# Fitting a nanobody to a helical patch

How does a binder cover exposed methionine, phenylalanine and leucine side chains while accommodating the arginine and glutamine beside them? That is the problem posed by this largely helical site on anthranilate phosphoribosyltransferase from Betaproteobacteria. Every structure here is computed, and every verdict on binding reflects predicted interface quality, untested by experiment.

Target sequence: MNDKTVKDAFMEVVVNQLETGDPPETKATLERLMAAGHSNSEAMQLIAAVARNEMQAMLSMGRAFDNARYAKLLAKLPQLD

Starting nanobody: QVQLQESGGGLVQAGGSLRLSCAASGTNFSENIMGWYRQAPGKEREFVAAIFPGGETLYADSVKGRFTISRDNAKNTVYLQMNSLKPEDTAVYYCAVILMVRLSDVRVAYWGQGTQVTVSS

Structure prediction before any mutation:
């Protein structure tokens, strides 16, 4: 835990979401991206990028996590606007 | 008890640099997300930068490219290198321990006392 790479921190967030099923949209998004032709690694990295961007937005704007907003961002993948 | 003590603030001319330090005690520093926030007169406290245990960093857009957060786990210390300082960077800067259990549970658990940074034009 103490020796994580920078990339690994947000990958762990995604793994936790998949393991807990919370939010459930994470697994659905992973499956959708892989069905569309992305590798597991590519799909995981795309989801981790959404998680990173959402944490940055939450910190920068002082806002609480909004599950509906997160699900909407996941639904836009592979687009990361 | 968690204690955060900032140092390194001061008066600097626009375009100059300062390095802030924050010594932490009473916590398992190497496992914490550490951050910097700032508060200018008449404004709300705002996020500046964060660094994760694994070294990943996040920055507010207004400081990206000019400020660098880093940590020294052996010294239980987080740093903020501030370059190309502007008058709008004038604020009290606060060290913070950020807790994230999951994205739905992100907050500042502990604040430092603050150190004043004043950037003259």
């Amino acid at each position: 835990m103490n020796d994580k790479t920078v990339k690994d921190a947000f990958m762990e967030v995604v793994v936790n979401q998949l393991e807990t099923g919370d939010p459930p949209e994470t697994k659905a998004t992973l499956e959708r991206l892989m069905a569309a032709g992305h590798s597991n690694s590519e799909a995981m990295q795309l989801i981790a990028a959404v998680a990173r961007n959402e944490m940055q937005a939450m910190l920068s704007m002082g806002r609480a996590f909004d599950n509906a907003r997160y699900a909407k961002l996941l639904a836009k993948l592979p687009q990361l606007d | 008890q968690v204690q955060l003590q900032e140092s390194g603030g001061g008066l600097v001319q626009a375009g100059g640099s300062l390095r802030l330090s924050c010594a932490a005690s009473g916590t398992n520093f190497s496992e914490n997300i550490m951050g910097w926030y700032r508060q200018a007169p008449g404004k709300e406290r705002e996020f500046v930068a964060a660094i994760f245990p694994g070294g990943e960093t996040l920055y507010a857009d207004s400081v990206k490219g000019r400020f660098t957060i880093s940590r020294d786990n052996a010294k239980n210390t987080v740093y903020l290198q501030m370059n190309s300082l502007k008058p709008e960077d004038t604020a009290v800067y606060y060290c913070a321990v950020i807790l994230m259990v999951r994205l739905s549970d992100v907050r500042v658990a502990y604040w430092g006392q603050g150190t004043q940074v004043t950037v003259s034009s």

Numbering runs sequentially along each chain, not by an antibody scheme. All mutations are in the nanobody, and each mutant is compared with its parent, the best design so far.

## 1. Position 53

Pro53 in CDR2 only grazes target Lys4. What happens with serine in its place?

The mutation is predicted to be neutral, so the parent stays. Ser53 finds no lasting contact, and probably little was at stake.

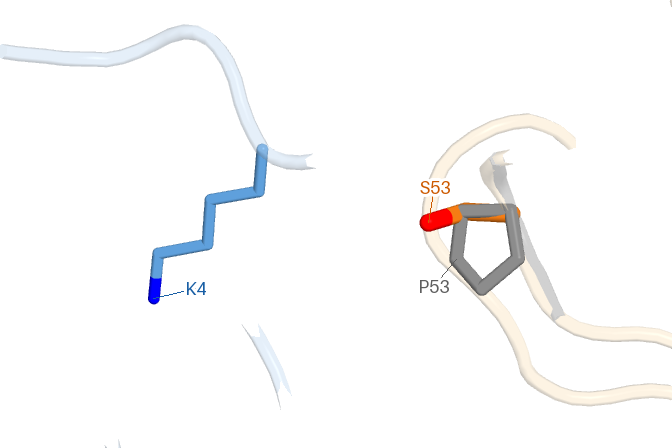
Serine (orange, new) in place of Pro53 (gray, old), with target Lys4 in blue. Throughout, dashed lines are the polar contacts of just the one model drawn; the text follows the consensus of the predictions, so the two can differ.

## 2. Positions 33 and 104

Ile33 has no steady partner, while Ser104 rests against target Phe65. What of valine in place of Ile33 and alanine in place of Ser104?

By the model, binding is about as likely, and neither is kept. Ala104 still meets target Phe65, suggesting that the hydroxyl is dispensable. Target Met55 trades nanobody Phe52 for Val106.

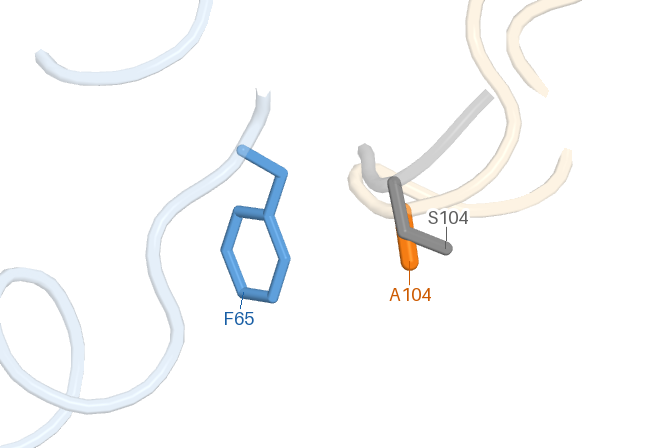
Alanine in place of Ser104, with target Phe65.

## 3. Position 102

Arg102 in CDR3 brushes target Asp22. How does tyrosine fare in its place?

It is predicted to be deleterious and is dropped. Tyr102 lies against target Asn16, which perhaps fails to repay the loss of a positive charge near the aspartate.

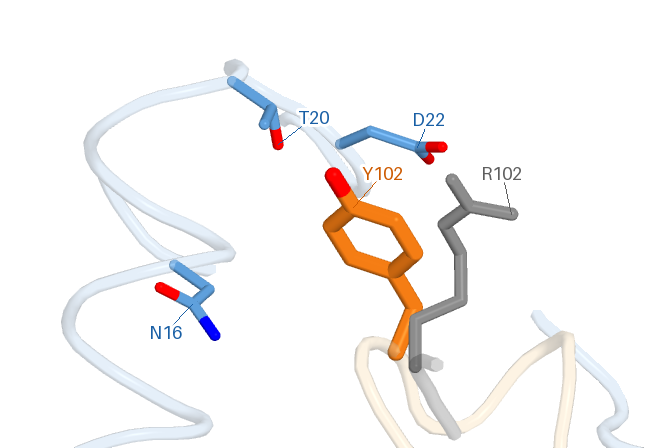
Tyrosine in place of Arg102, with target Asn16, Thr20 and Asp22.

## 4. Position 31

Glu31 in CDR1 makes no lasting contact. Does asparagine in its place matter?

The prediction is neutral, and the parent stands. Asn31 is equally unengaged, so this charge seems unimportant.

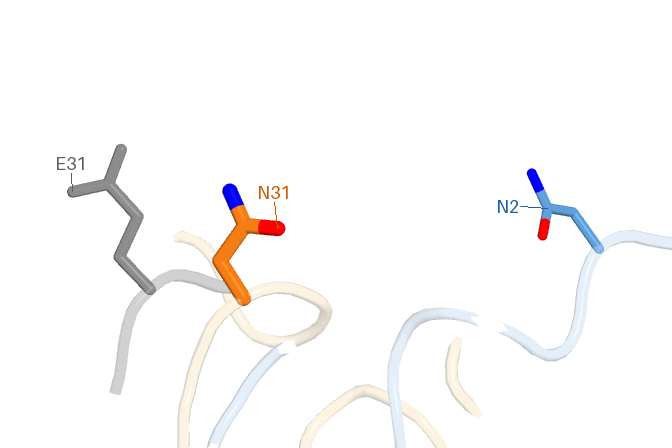
Asparagine in place of Glu31, with target Asn2.

## 5. Positions 31, 52, 53 and 56

Take leucine in place of both Glu31 and Phe52, serine in place of Pro53 and aspartate in place of Glu56. Phe52 touches target Ala9, Phe10 and Met55; Glu56 touches target Val6 and forms a salt bridge with target Arg52. What follows?

The set is predicted to be neutral and is not kept. Leu52 loses target Met55 and Asp56 loses target Val6, but the salt bridge survives, which may limit the cost.

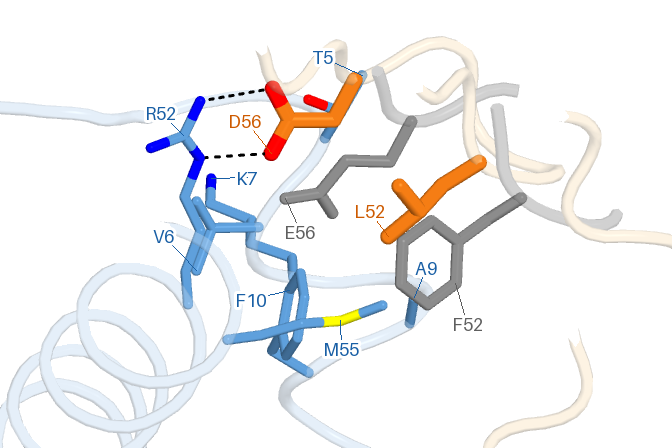
Aspartate in place of Glu56 and leucine in place of Phe52, with target Val6, Phe10, Arg52 and Met55.

## 6. Positions 56, 59, 102 and 104

Now put lysine in place of Glu56, threonine in place of Tyr59, histidine in place of Arg102 and glutamine in place of Ser104. The old residues meet target Arg52, Gln56, Asp22 (faintly) and Phe65, respectively. What do you expect?

The mutant is far less likely to bind, by the model, and is discarded. It cannot be placed reliably. Lysine may repel target Arg52, but no mutation is isolated.

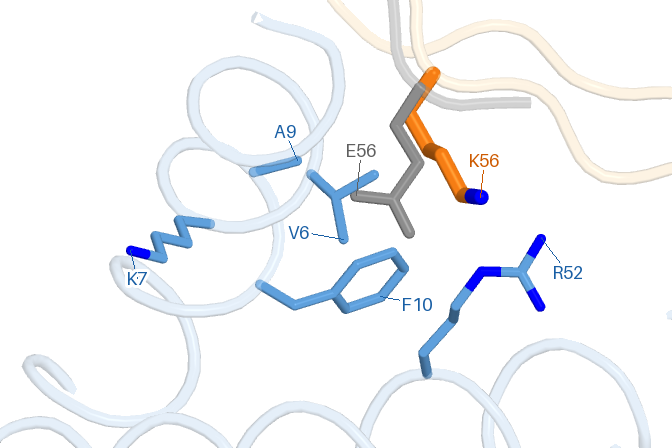
Lysine in place of Glu56, with target Val6, Lys7 and Arg52.

## 7. Positions 52 and 102

What about tyrosine in place of Phe52, against target Ala9, Phe10 and Met55, plus valine in place of Arg102, near target Asp22?

The pair is predicted to be strongly deleterious, and the parent remains. No dependable structure emerges. A hydroxyl in oily surroundings could be costly, as could losing the arginine.

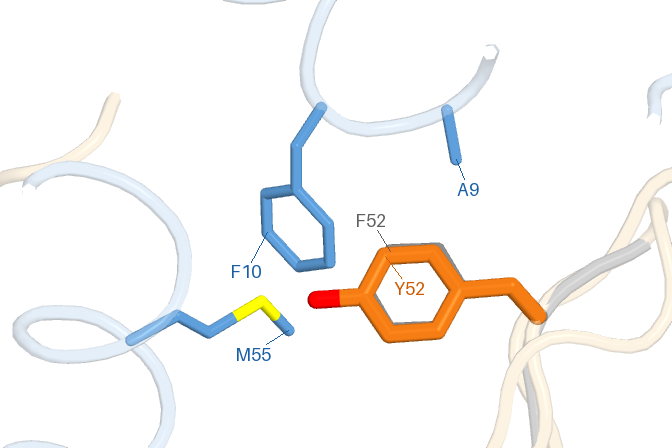
Tyrosine in place of Phe52, with target Ala9, Phe10 and Met55.

## 8. Position 30

Ser30 in CDR1 has no regular partner. Does leucine in its place change anything?

Predicted binding is about the same, so serine stays. Leucine apparently cannot reach the target either.

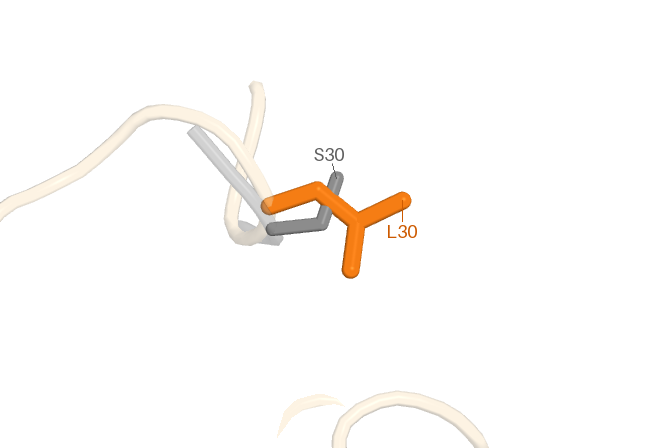
Leucine in place of Ser30, with no target residue near enough to draw.

## 9. Positions 52, 53, 58 and 103

Consider tyrosine in place of Phe52, glutamine in place of both Pro53 and Leu103, and phenylalanine in place of Leu58. Leu58 touches target Met55 and Gln56, while Leu103 nestles among target Val13, Ala51, Met55, Phe65 and Tyr70. Which way does this go?

The model finds binding less likely, and the mutant is dropped. The nanobody shifts: Gln103 meets target Asp22, Tyr52 retains only target Phe10, and Phe58 meets target Gln56 and Ser60. Polar glutamine plausibly suits the hydrophobic pocket poorly, though the other mutations may contribute.

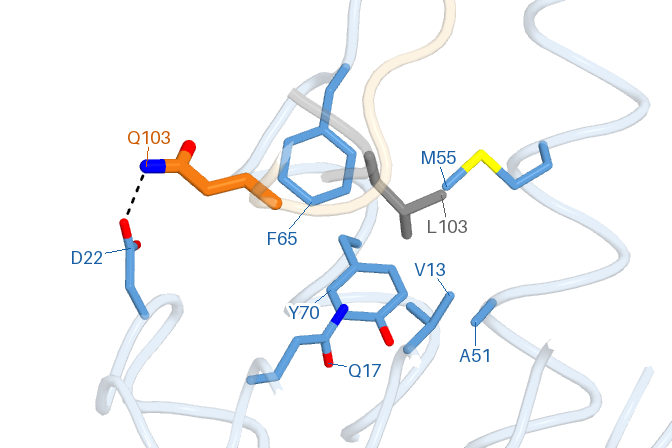
Glutamine in place of Leu103, with target Val13, Asp22, Met55, Phe65 and Tyr70.

## 10. Positions 56 and 106

Glu56 pairs with target Arg52, and Val106 just reaches target Met55, Met58 and Leu59. What does methionine in place of each do?

The result is neutral by prediction, and neither is adopted. Met56 lies against target Phe10 and Arg52, and Met106 firms up valine's faint contacts. Added packing may offset the lost salt bridge.

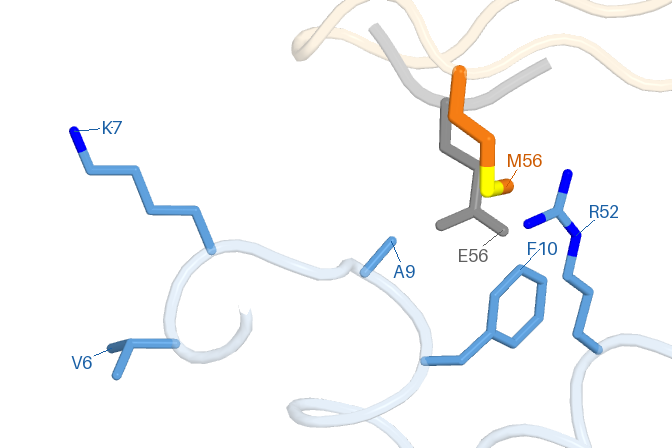
Methionine in place of Glu56, with target Val6, Phe10 and Arg52.

## 11. Positions 54, 56, 101 and 106

Try asparagine in place of Gly54, tyrosine in place of Glu56, proline in place of Val101 and leucine in place of Val106. Gly54 skims target Lys4 through Val6, Val101 is unengaged, and the other two sit as before. How does this compare?

The combination is predicted to be beneficial and becomes the parent. Tyr56 spreads over target Thr5, Val6, Ala9, Phe10 and Arg52, hydrogen bonding to the arginine. Leu106 covers target Met55, Met58 and Leu59, while Asn54 and Pro101 contact little or nothing. Broader packing probably helps, but the credit cannot be divided.

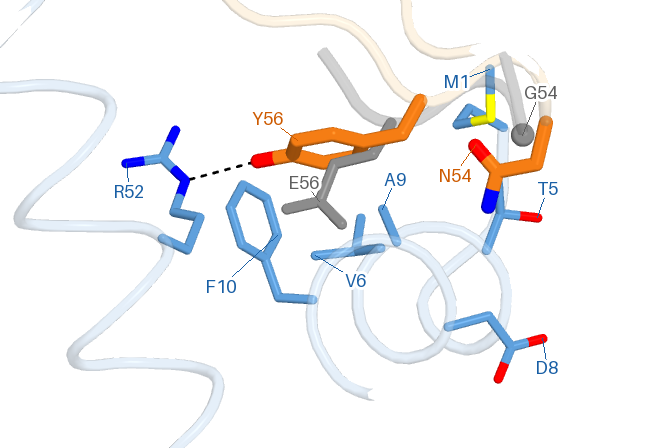
Tyrosine in place of Glu56 and asparagine in place of Gly54, with target Thr5, Val6, Ala9, Phe10 and Arg52.

## 12. Position 52

Phe52 still touches target Ala9, Phe10 and Met55. What does leucine in its place do alone?

This mutant is more likely to bind, by the model, and is carried forward. Leu52 keeps target Phe10 and Met55, while Leu106 loses target Met58. Contacts alone do not explain the gain; perhaps a smaller residue fits better alongside Tyr56, which mutant 5 lacked.

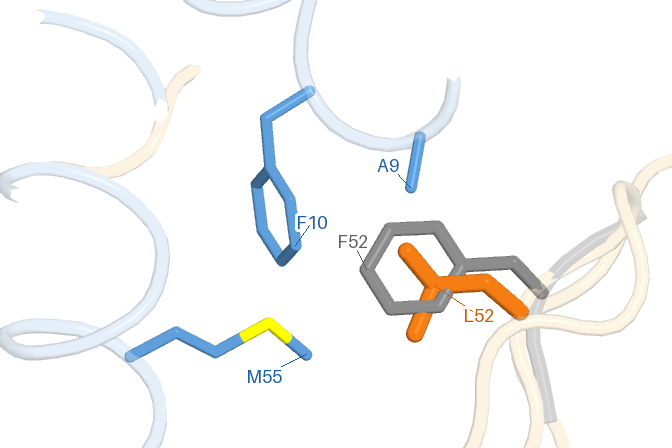
Leucine in place of Phe52, with target Ala9, Phe10 and Met55.

## 13. Positions 56, 103, 104 and 106

Suppose we have isoleucine in place of Tyr56, proline in place of Leu103, threonine in place of Ser104 and asparagine in place of Leu106. Tyr56 bonds to target Arg52, and the others together cover a patch including target Met55, Leu59 and Phe65. What results?

The set is predicted to be strongly deleterious and is rejected. With no trustworthy pose, we can only suspect that losing the ring and both leucines removes too much packing.

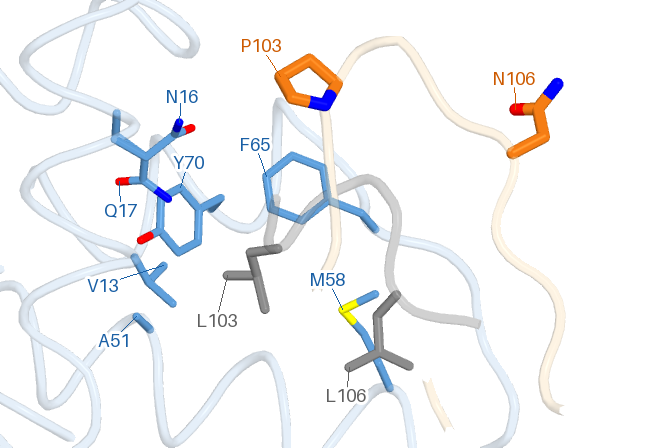
Proline in place of Leu103 and asparagine in place of Leu106, with target Ala51, Met58, Phe65 and Tyr70.

## 14. Position 56

And isoleucine alone in place of Tyr56, which spans target Thr5, Val6, Ala9, Phe10 and Arg52?

Binding is far less likely, by the model, so tyrosine stays. Ile56 touches only target Ala9. Hydrophobicity evidently cannot replace the ring's reach and hydrogen bond.

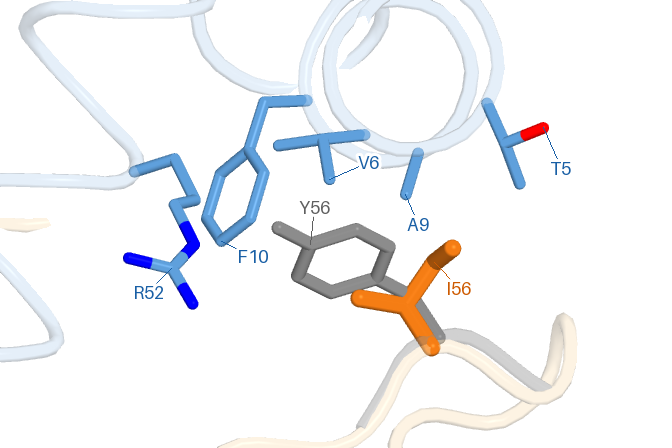
Isoleucine in place of Tyr56, with target Val6, Ala9, Phe10 and Arg52.

## 15. Position 54

In this parent, Asn54 touches target Ala9 and hydrogen bonds to its backbone. What happens with leucine in its place?

The mutation is predicted to be neutral and is left behind. Leu54 merely grazes target Asp8, so that bond seems to add little.

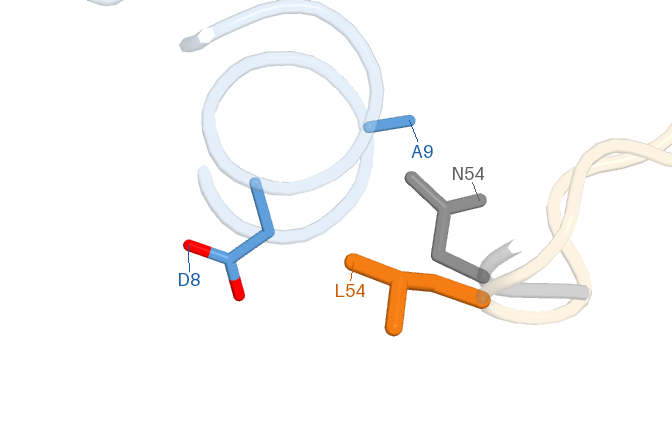
Leucine in place of Asn54, with target Asp8 and Ala9.

## 16. Positions 56, 58, 59 and 103

Next come leucine in place of Tyr56, tryptophan in place of Leu58, histidine in place of Tyr59 and serine in place of Leu103. Tyr56 and Leu58 touch target Arg52, Tyr59 has a backbone hydrogen bond to target Gln56, and Leu103 fills its pocket. Your guess?

The prediction is strongly deleterious, and the parent holds. No reliable arrangement appears. Losing Tyr56 and Leu103 could suffice, though tryptophan might also crowd the interface.

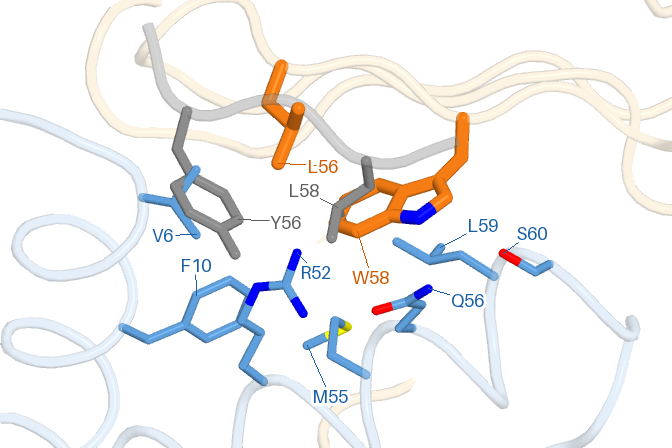
Leucine in place of Tyr56 and tryptophan in place of Leu58, with target Phe10, Arg52, Met55 and Gln56.

## 17. Position 56

Tyr56 links the target's first helix to target Arg52. How does lysine do in its place?

By the model, this mutant is much less likely to bind, and it is dropped. Lys56 forms a salt bridge with target Asp8, but the ring's contacts vanish and Leu52 loses target Met55. The ion pair appears to be poor compensation.

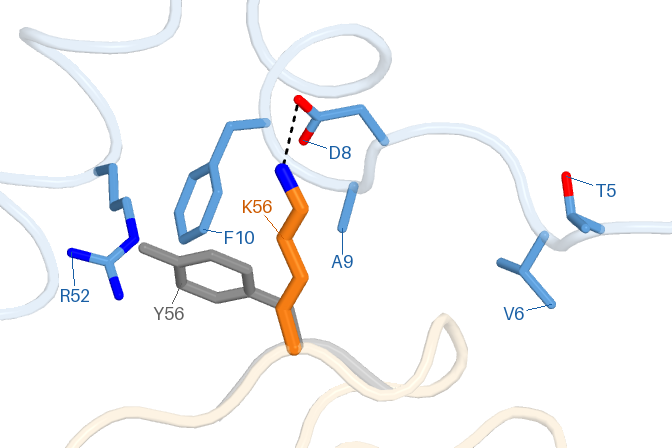
Lysine in place of Tyr56, with target Asp8, Phe10 and Arg52.

## 18. Positions 53 and 100

Pro53 now has no steady contact, and Met100 leans on target Met55. What of serine in place of Pro53 with glycine in place of Met100?

The pair is predicted to be beneficial and gives the new parent. Neither new residue holds the target, but Ile98 gains target Leu59, Pro101 gains target Val13, and Arg102 trades a salt bridge with target Asp22 for a hydrogen bond to target Asn16. Ser104 leaves target Phe65. Glycine may let CDR3 resettle; Ser53 alone was neutral, though in another parent.

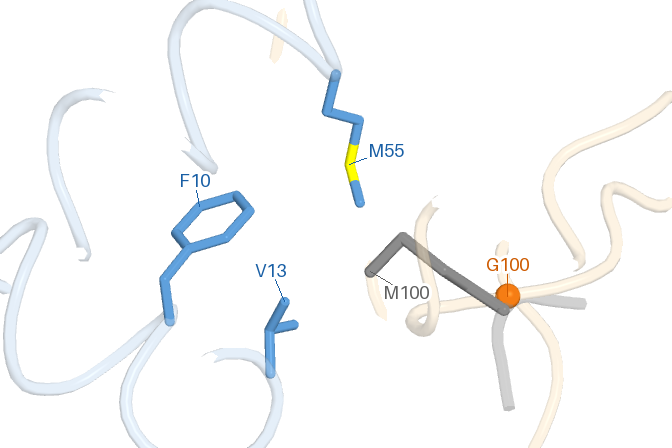
Glycine in place of Met100, with target Phe10, Val13 and Met55.

## 19. Position 52

Leu52 touches target Phe10 and Met55. What if phenylalanine returns in its place?

The reversal is predicted to be strongly deleterious, so leucine stays. Phe52 adds target Ala9, while Asn54 touches that alanine but loses its hydrogen bond. Since that bond seemed dispensable earlier, crowding within CDR2 is the likelier explanation.

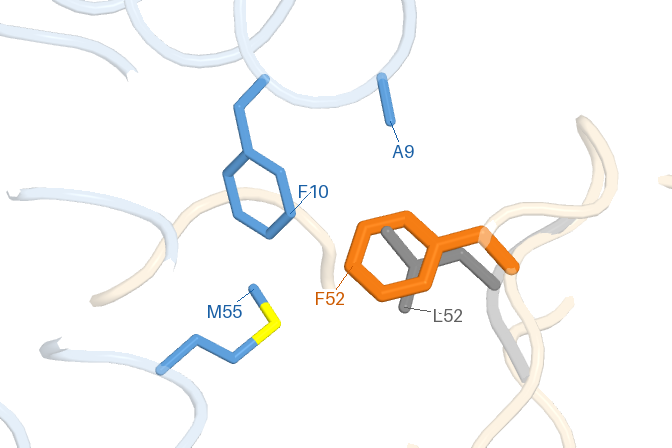
Phenylalanine in place of Leu52, with target Ala9, Phe10 and Met55.

## What does this target want?

The best design is mutant 18, which has a confidently modelled interface and is predicted to be far more likely to bind than the start. It carries Leu52, Ser53, Asn54, Tyr56, Gly100, Pro101 and Leu106.

Final nanobody: QVQLQESGGGLVQAGGSLRLSCAASGTNFSENIMGWYRQAPGKEREFVAAILSNGYTLYADSVKGRFTISRDNAKNTVYLQMNSLKPEDTAVYYCAVILGPRLSDLRVAYWGQGTQVTVSS

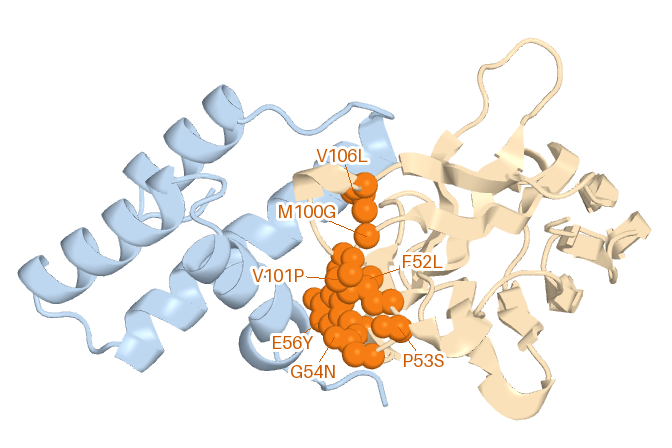
The final complex, with the target pale blue, the nanobody pale orange and side chains that differ from the start as orange spheres.

In CDR2, the predictions favor tyrosine at 56, covering target Val6, Ala9 and Phe10 while hydrogen bonding to target Arg52. Alongside it they prefer leucine to phenylalanine at 52. In CDR3, they favor leucines at 103 and 106 over the oily surface around target Met55, room to move at 100, and arginine over tyrosine at 102, though only the last was tested alone. Nanobody Phe47, Leu58 and Tyr59 supply contacts retained from the start, while positions 30, 31, 33, 53 and 54 tolerate the substitutions seen in neutral mutants.

The predictions disfavor isoleucine or lysine at 56 and, within combined mutations, tyrosine at 52 and polar residues or proline at 103. Overall, they reward well-fitted nonpolar contact with hydrogen bonds at its edges more than extra bulk or a lone salt bridge.